# Reshaping a nanobody against a HicB antitoxin

The surface this nanobody covers is a stretch of β-strands, the loops beside them and one face of a helix. It belongs to a bacterial HicB family antitoxin from a type II toxin-antitoxin system. Every structure and binding outcome here is a computational prediction, not a measurement.

Target sequence: MHAVVTQDRRWYVAECLEIAVVTQGRTLDELITNLRDAIALHLEGEDPATTGVVADPRVSLTYEVTARIG

Starting nanobody: QVQLQESGGGLVQAGGSLTLSCAVSGLTDDNYTMGWFRQAPGKEREFVAAIIWNIGYPYYTDSVKGRFTISRDNAKNTVFLQMNSLKPEDTAVYYCAAQKYVGNYFIGKPSAVDYWGQGTQVTVSS

Numbering is sequential along each chain, not by an antibody scheme. Among the residues discussed, those numbered up to 46 are the target's and higher ones are the binder's. Each mutant is made from, and compared with, the best design so far, called the reference.

## 1. Y101F

Q: Does the Y101F mutant lose affinity for the target?

A: No, predicted affinity is preserved. Y101, in the binder's CDR3 loop, rests against target Q24 and hydrogen-bonds to it. Phenylalanine keeps only the ring contact, so the hydroxyl seems dispensable. The starting design remains the reference.

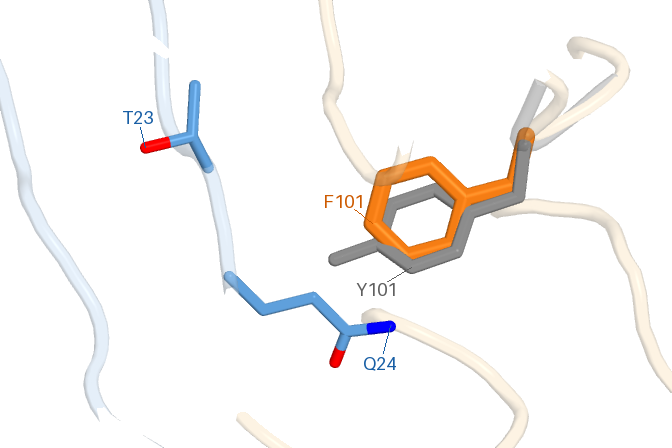
Y101F beside target T23 and Q24, with the old side chain in gray, the new one in orange and target residues in blue. Each close-up shows one of several predicted models, with close polar atoms joined by dashes; some don't hold up in repeat predictions, and the text doesn't count them.

## 2. N54P

Q: Does N54P weaken or strengthen the association with the target?

A: It is predicted to do neither. This CDR2 position trades a hydrogen bond to target Q24 for contact with W11. Binder W53 gains a backbone hydrogen bond to Q24, while CDR3 loses a bond to Q24 and its contacts with N34. The changes appear to cancel, and the reference stands.

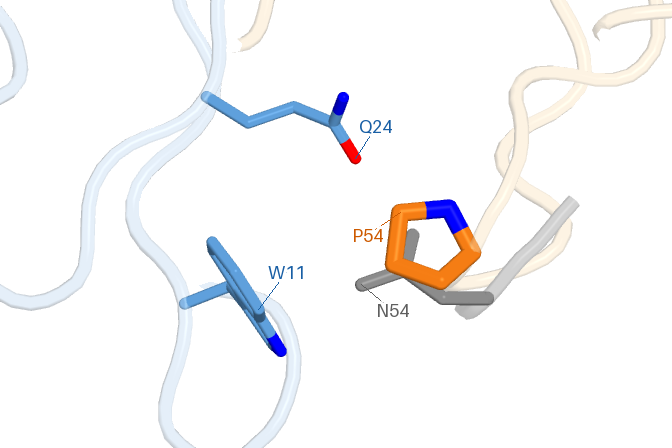
N54P with target W11 and Q24.

## 3. I52E/I55L/G108L

Q: Is I52E/I55L/G108L likely to harm binding?

A: Yes, it is predicted to be very harmful, and no reliable complex emerges. In the reference, I52 touches target V22, I55 lies against W11, and G108 pairs its backbone with A20. A charge beside valine or added bulk at the glycine could be responsible, but this mutant cannot separate the causes. It is dropped.

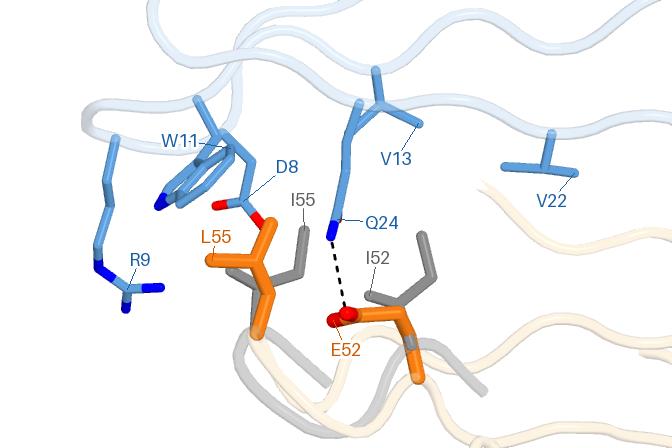
I52E and I55L among target R9, W11, V22 and Q24.

## 4. G108D

Q: With G108D, would the binder hold the target more firmly?

A: No, less firmly in the prediction, with its position left uncertain. G108 in CDR3 forms a backbone-to-backbone hydrogen bond with target A20. Such a close approach may leave little room for a side chain, so glycine stays.

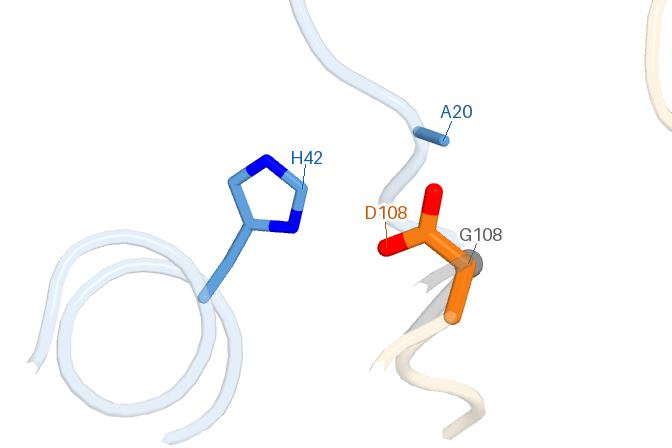
G108D near target A20 and H42.

## 5. Y59F

Q: Does the Y59F mutant lose affinity for the target?

A: No, computed affinity is about the same. Y59 in CDR2 covers target E15, A20 and V22, and phenylalanine retains E15 and V22. Binder F47 picks up A20 and K65 forms a salt bridge with E15, while the contacts of Y57 with E15 and of CDR3 with N34 diminish. The ring may matter more than its hydroxyl. The reference is unchanged.

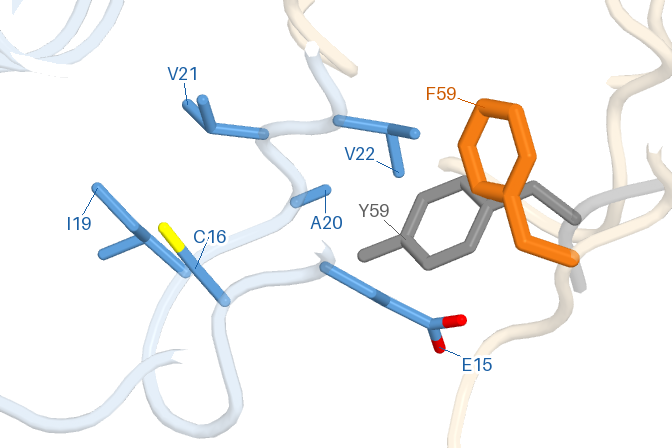
Y59F beside target E15, A20 and V22.

## 6. Y57T

Q: Does Y57T weaken or strengthen the association?

A: It is predicted to weaken it, and the binding arrangement becomes unclear. Y57 in CDR2 spans target D8, V13, E15 and V22 and hydrogen-bonds to E15. Threonine also has a hydroxyl but is probably too short to cover this patch. Tyrosine is kept.

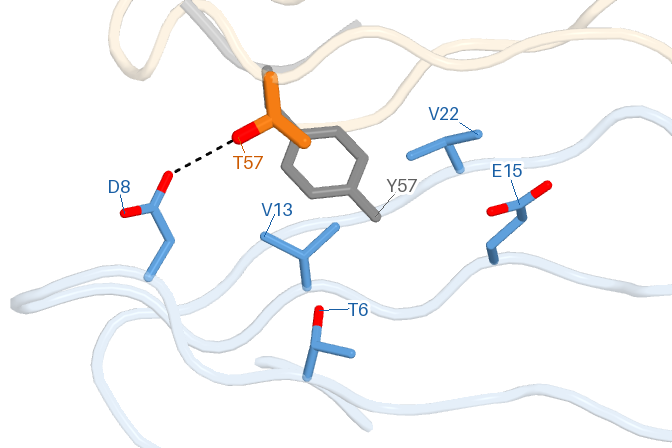
Y57T with target D8, V13, E15 and V22.

## 7. I55E

Q: Is I55E likely to harm binding?

A: No, it is predicted to help. I55 in CDR2 leans on target W11 and makes a backbone hydrogen bond to R9, whereas glutamate hydrogen-bonds to W11. Binder W53 settles against V22, T23 and Q24, although N54 loses its bond to Q24 and CDR3 lets go of N34. An acid plausibly suits the neighborhood of target R9 and R10. This mutant becomes the reference.

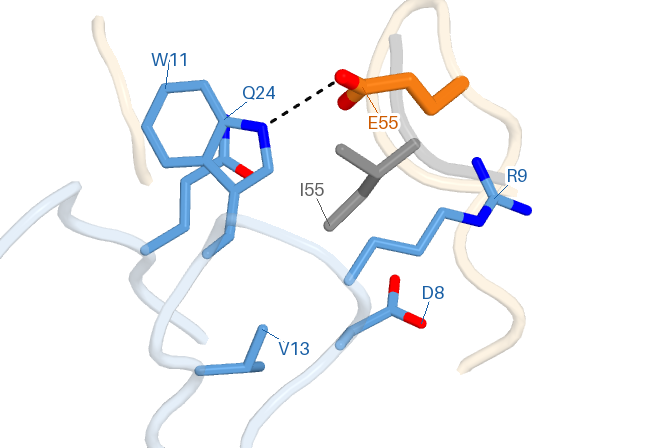
I55E near target D8, R9 and W11.

## 8. I52M

Q: With I52M, would the binder hold the target more firmly?

A: Yes, more firmly in the model. Isoleucine in this CDR2 position touches target V22, while the longer, flexible methionine reaches Q24 too, which may explain the gain. Binder N54 regains its bond to Q24 and meets W11. Against that, W53 loses its new contacts and E55 sits near the like-charged target D8. The reference now carries I52M/I55E.

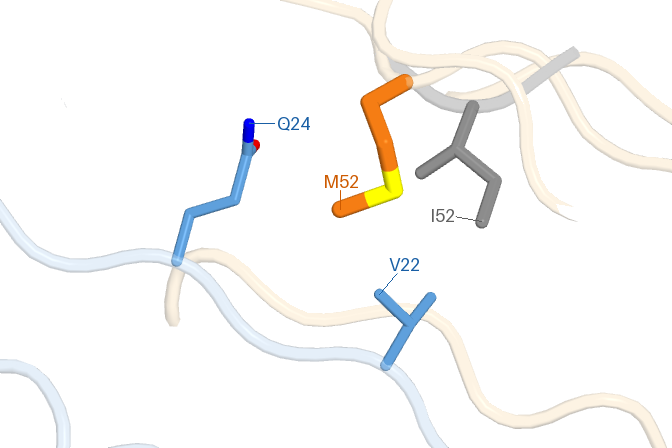
I52M against target V22 and Q24.

## 9. G103N/F106Y/I107V

Q: Does the G103N/F106Y/I107V mutant lose affinity for the target?

A: Yes, predicted affinity falls. In CDR3, G103 only grazes target N34, while asparagine makes a backbone hydrogen bond to it. Y106 keeps the contacts of F106 with V22, and V107 still meets A38, L41 and H42. Neighboring binder residues even add contacts with E30, D37 and E44. The contacts do not explain the loss, and no single mutation can be blamed. None is kept.

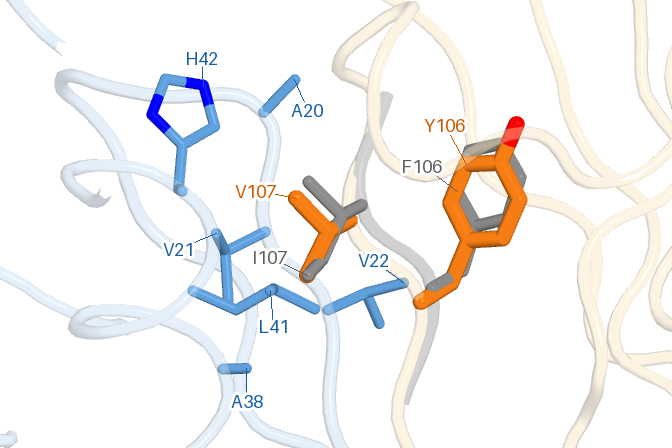
F106Y and I107V with target V22, A38, L41 and H42.

## 10. Y105Q

Q: Does Y105Q weaken or strengthen the association?

A: It weakens the modelled association. Y105 in CDR3 lies across target T23 on a strand and A38 and L41 on the helix. Glutamine retains only A38, and added contact between binder N104 and target Q24 does not compensate. A broad ring seems to fill this space better, so tyrosine stays.

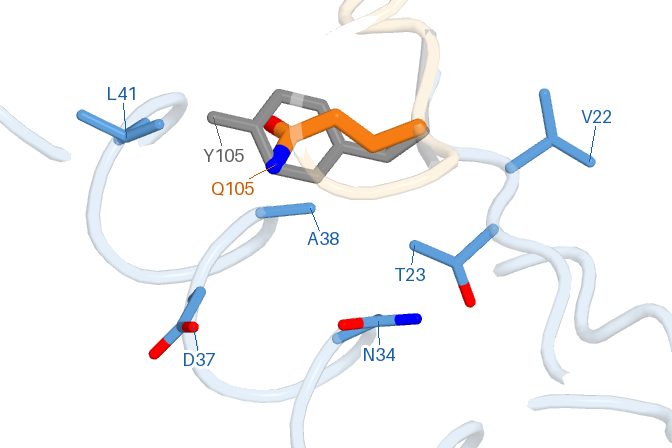
Y105Q beside target T23, A38 and L41.

## 11. Y105L/I107P/S111L

Q: Is Y105L/I107P/S111L likely to harm binding?

A: Yes, severe harm is predicted, with no dependable placement of the binder. Y105 and I107 both sit against the target's helix at A38 and L41, while S111 has no lasting contact. Losing the ring could loosen this patch, and proline could distort CDR3, but the effects are not isolated. The reference stands.

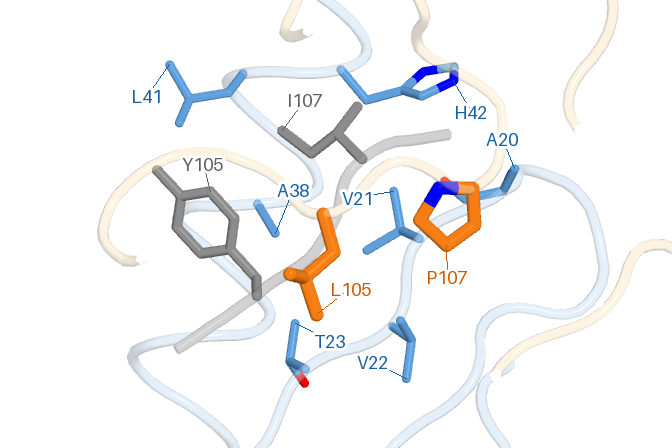
Y105L and I107P, laid onto the earlier design's pose, near target T23, A38, L41 and H42.

## 12. Y59H

Q: With Y59H, would the binder hold the target more firmly?

A: No, it is expected to hold far less firmly, and the model cannot settle on a complex. In this reference, Y59 covers target E15, A20, V21 and V22 and hydrogen-bonds to the V21 backbone. Since phenylalanine is tolerated in the starting design, histidine's smaller, more polar ring is a likelier cause than the missing hydroxyl. Tyrosine remains.

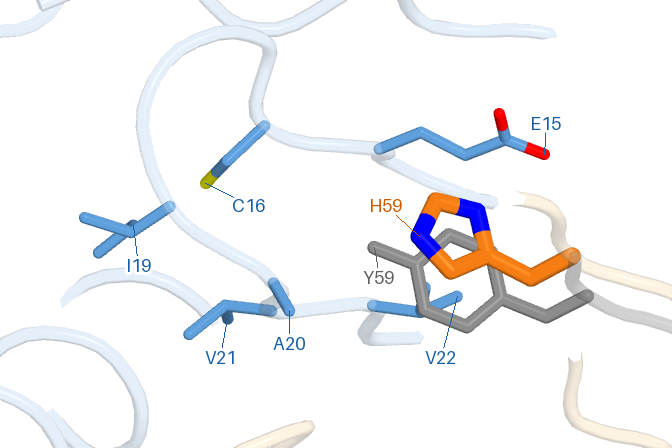
Y59H among target E15, A20, V21 and V22.

## 13. G108L

Q: Does the G108L mutant lose affinity for the target?

A: Yes, predicted affinity drops sharply, and no credible bound position is found. Both charged aspartate and nonpolar leucine fare badly where glycine pairs with the backbone of target A20. That points to crowding, or to a backbone shape that glycine adopts most easily. This mutation could also account for much of the loss in mutant 3, and it is discarded.

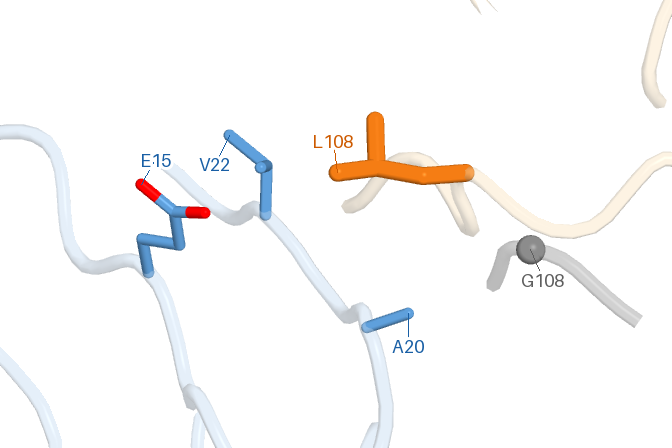
G108L near target E15, A20 and V22.

## 14. F106M

Q: Does F106M weaken or strengthen the association?

A: It is predicted to weaken it greatly, leaving the complex poorly defined. F106 in CDR3 both pairs its backbone with target V22 and presses against that residue. Methionine is hydrophobic too, but may lack the flat, rigid shape that supports the pairing. Tyrosine in mutant 9 keeps these contacts, consistent with that reading. Phenylalanine is retained.

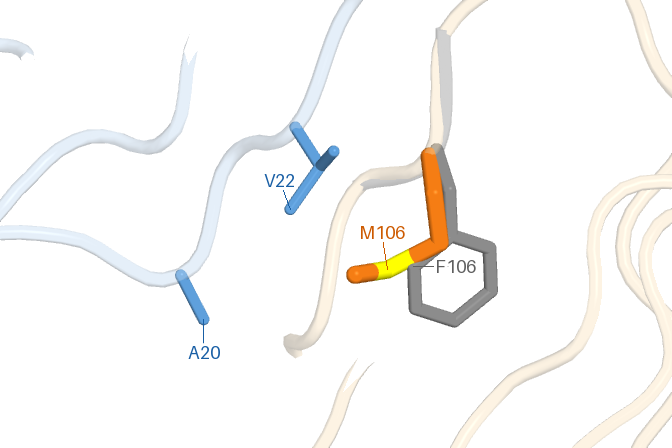
F106M with target A20 and V22.

## 15. E55W

Q: Is E55W likely to harm binding?

A: Yes, harm is predicted. In the current reference, E55 forms salt bridges with target R9 and R10 and touches W11. Tryptophan keeps the backbone bond to R9, hydrogen-bonds to D8 and contacts R9, V13 and Q24, but gives up the charge pairing. Binder M52 also loses V22, and N54 loses W11. Charge appears more useful than bulk here, so the mutant is set aside.

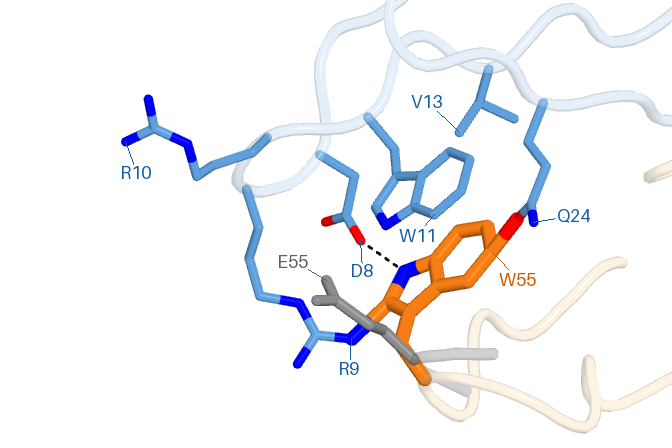
E55W among target D8, R9, R10, W11, V13 and Q24.

## 16. M52Y

Q: With M52Y, would the binder hold the target more firmly?

A: No, far less firmly by prediction, with no trustworthy docking position. M52 fits against target V22 and Q24. A space that accepts isoleucine and favors methionine is probably too tight for a rigid aromatic ring. Methionine stays.

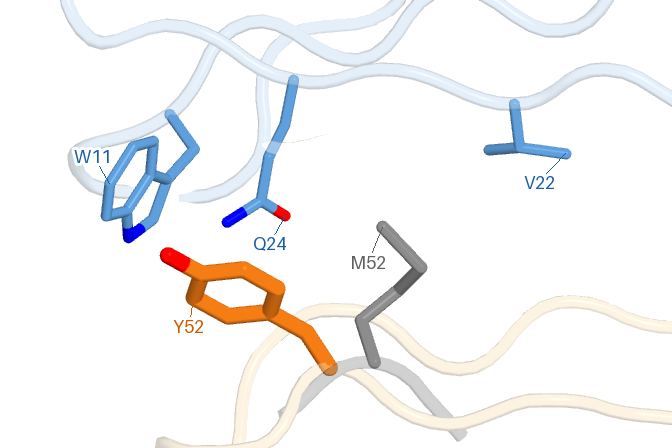
M52Y beside target W11, V22 and Q24.

## 17. K109R

Q: Does the K109R mutant lose affinity for the target?

A: No, modelled affinity is preserved. K109 in CDR3 lies along target H42 and hydrogen-bonds to its backbone. Arginine still touches H42 but also reaches G45 and bonds to that backbone instead. Either long, positive side chain seems to suit the end of the helix. The reference keeps lysine.

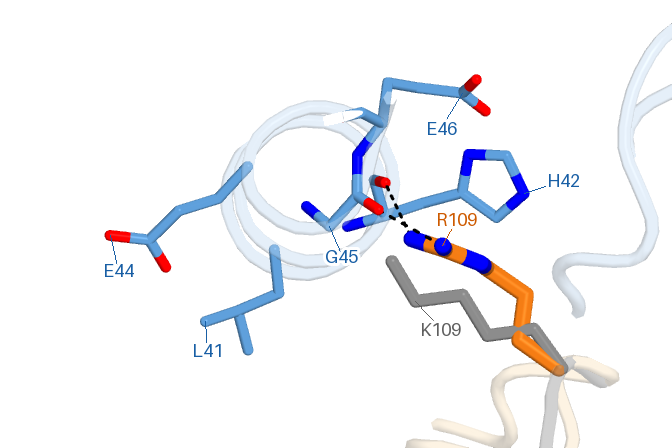
K109R near target H42, G45 and E46.

## 18. N54P/E55D/A112L

Q: Does N54P/E55D/A112L weaken or strengthen the association?

A: It is predicted to strengthen it. P54 keeps contact with target W11 and gives up the bond to Q24, which gains a backbone bond from binder W53. D55 retains the R10 salt bridge and the backbone bond to R9, and adds a hydrogen bond to W11. It loses the R9 salt bridge but no longer sits close to D8.

In CDR3, L112 reaches target L41, where alanine has no steady contact. Binder N104 also bonds to E30, and I107 meets V21. N54P alone is neutral in the starting design, and the other mutations are not tested singly, so the credit belongs to the combination. It becomes the reference.

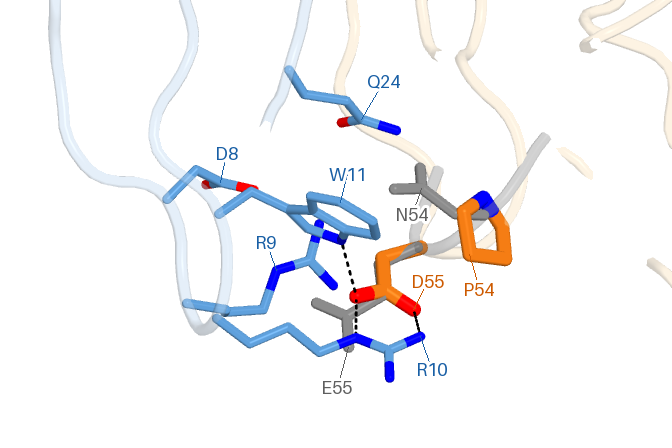
N54P and E55D with target D8, R9, R10, W11 and Q24.

## The resulting design

The best design carries I52M/N54P/I55D/A112L relative to the start. It is predicted to bind far better than the starting nanobody, with moderate confidence in the modelled interface.

Final sequence: QVQLQESGGGLVQAGGSLTLSCAVSGLTDDNYTMGWFRQAPGKEREFVAAIMWPDGYPYYTDSVKGRFTISRDNAKNTVFLQMNSLKPEDTAVYYCAAQKYVGNYFIGKPSLVDYWGQGTQVTVSS

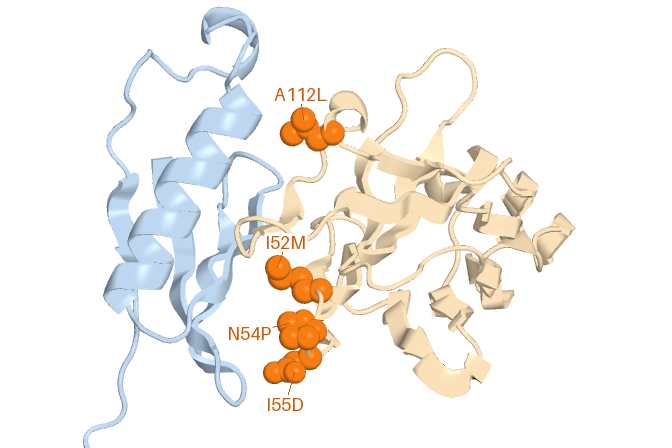
The whole final complex, with the target in pale blue, the binder in pale orange and side chains that differ from the start as orange spheres.

## What this target wants from a binder

The predictions favor a CDR3 that runs along the target's strand, with binder N104, F106 and G108 pairing backbones with Q24, V22 and A20. They favor phenylalanine at 106 and glycine at 108. Binder Y105 and I107 cover the helix at target A38 and L41, joined by L112 at L41, although the separate contributions of I107 and L112 are unknown. Lysine or arginine serves at 109, and tyrosine or phenylalanine at 101.

In CDR2, the predictions favor tyrosine at 57 and tyrosine or phenylalanine at 59, over target E15 and V22. Position 52 does best with flexible methionine, and 55 with an acid facing target R9, R10 and W11. Proline is accepted at 54.

They disfavor adding a side chain at 108, putting bulky rings at 52 or 55, and replacing the rings at 57, 59, 105 or 106 with smaller, more polar or more flexible groups. Extra hydrogen bonds alone do not guarantee better predicted binding.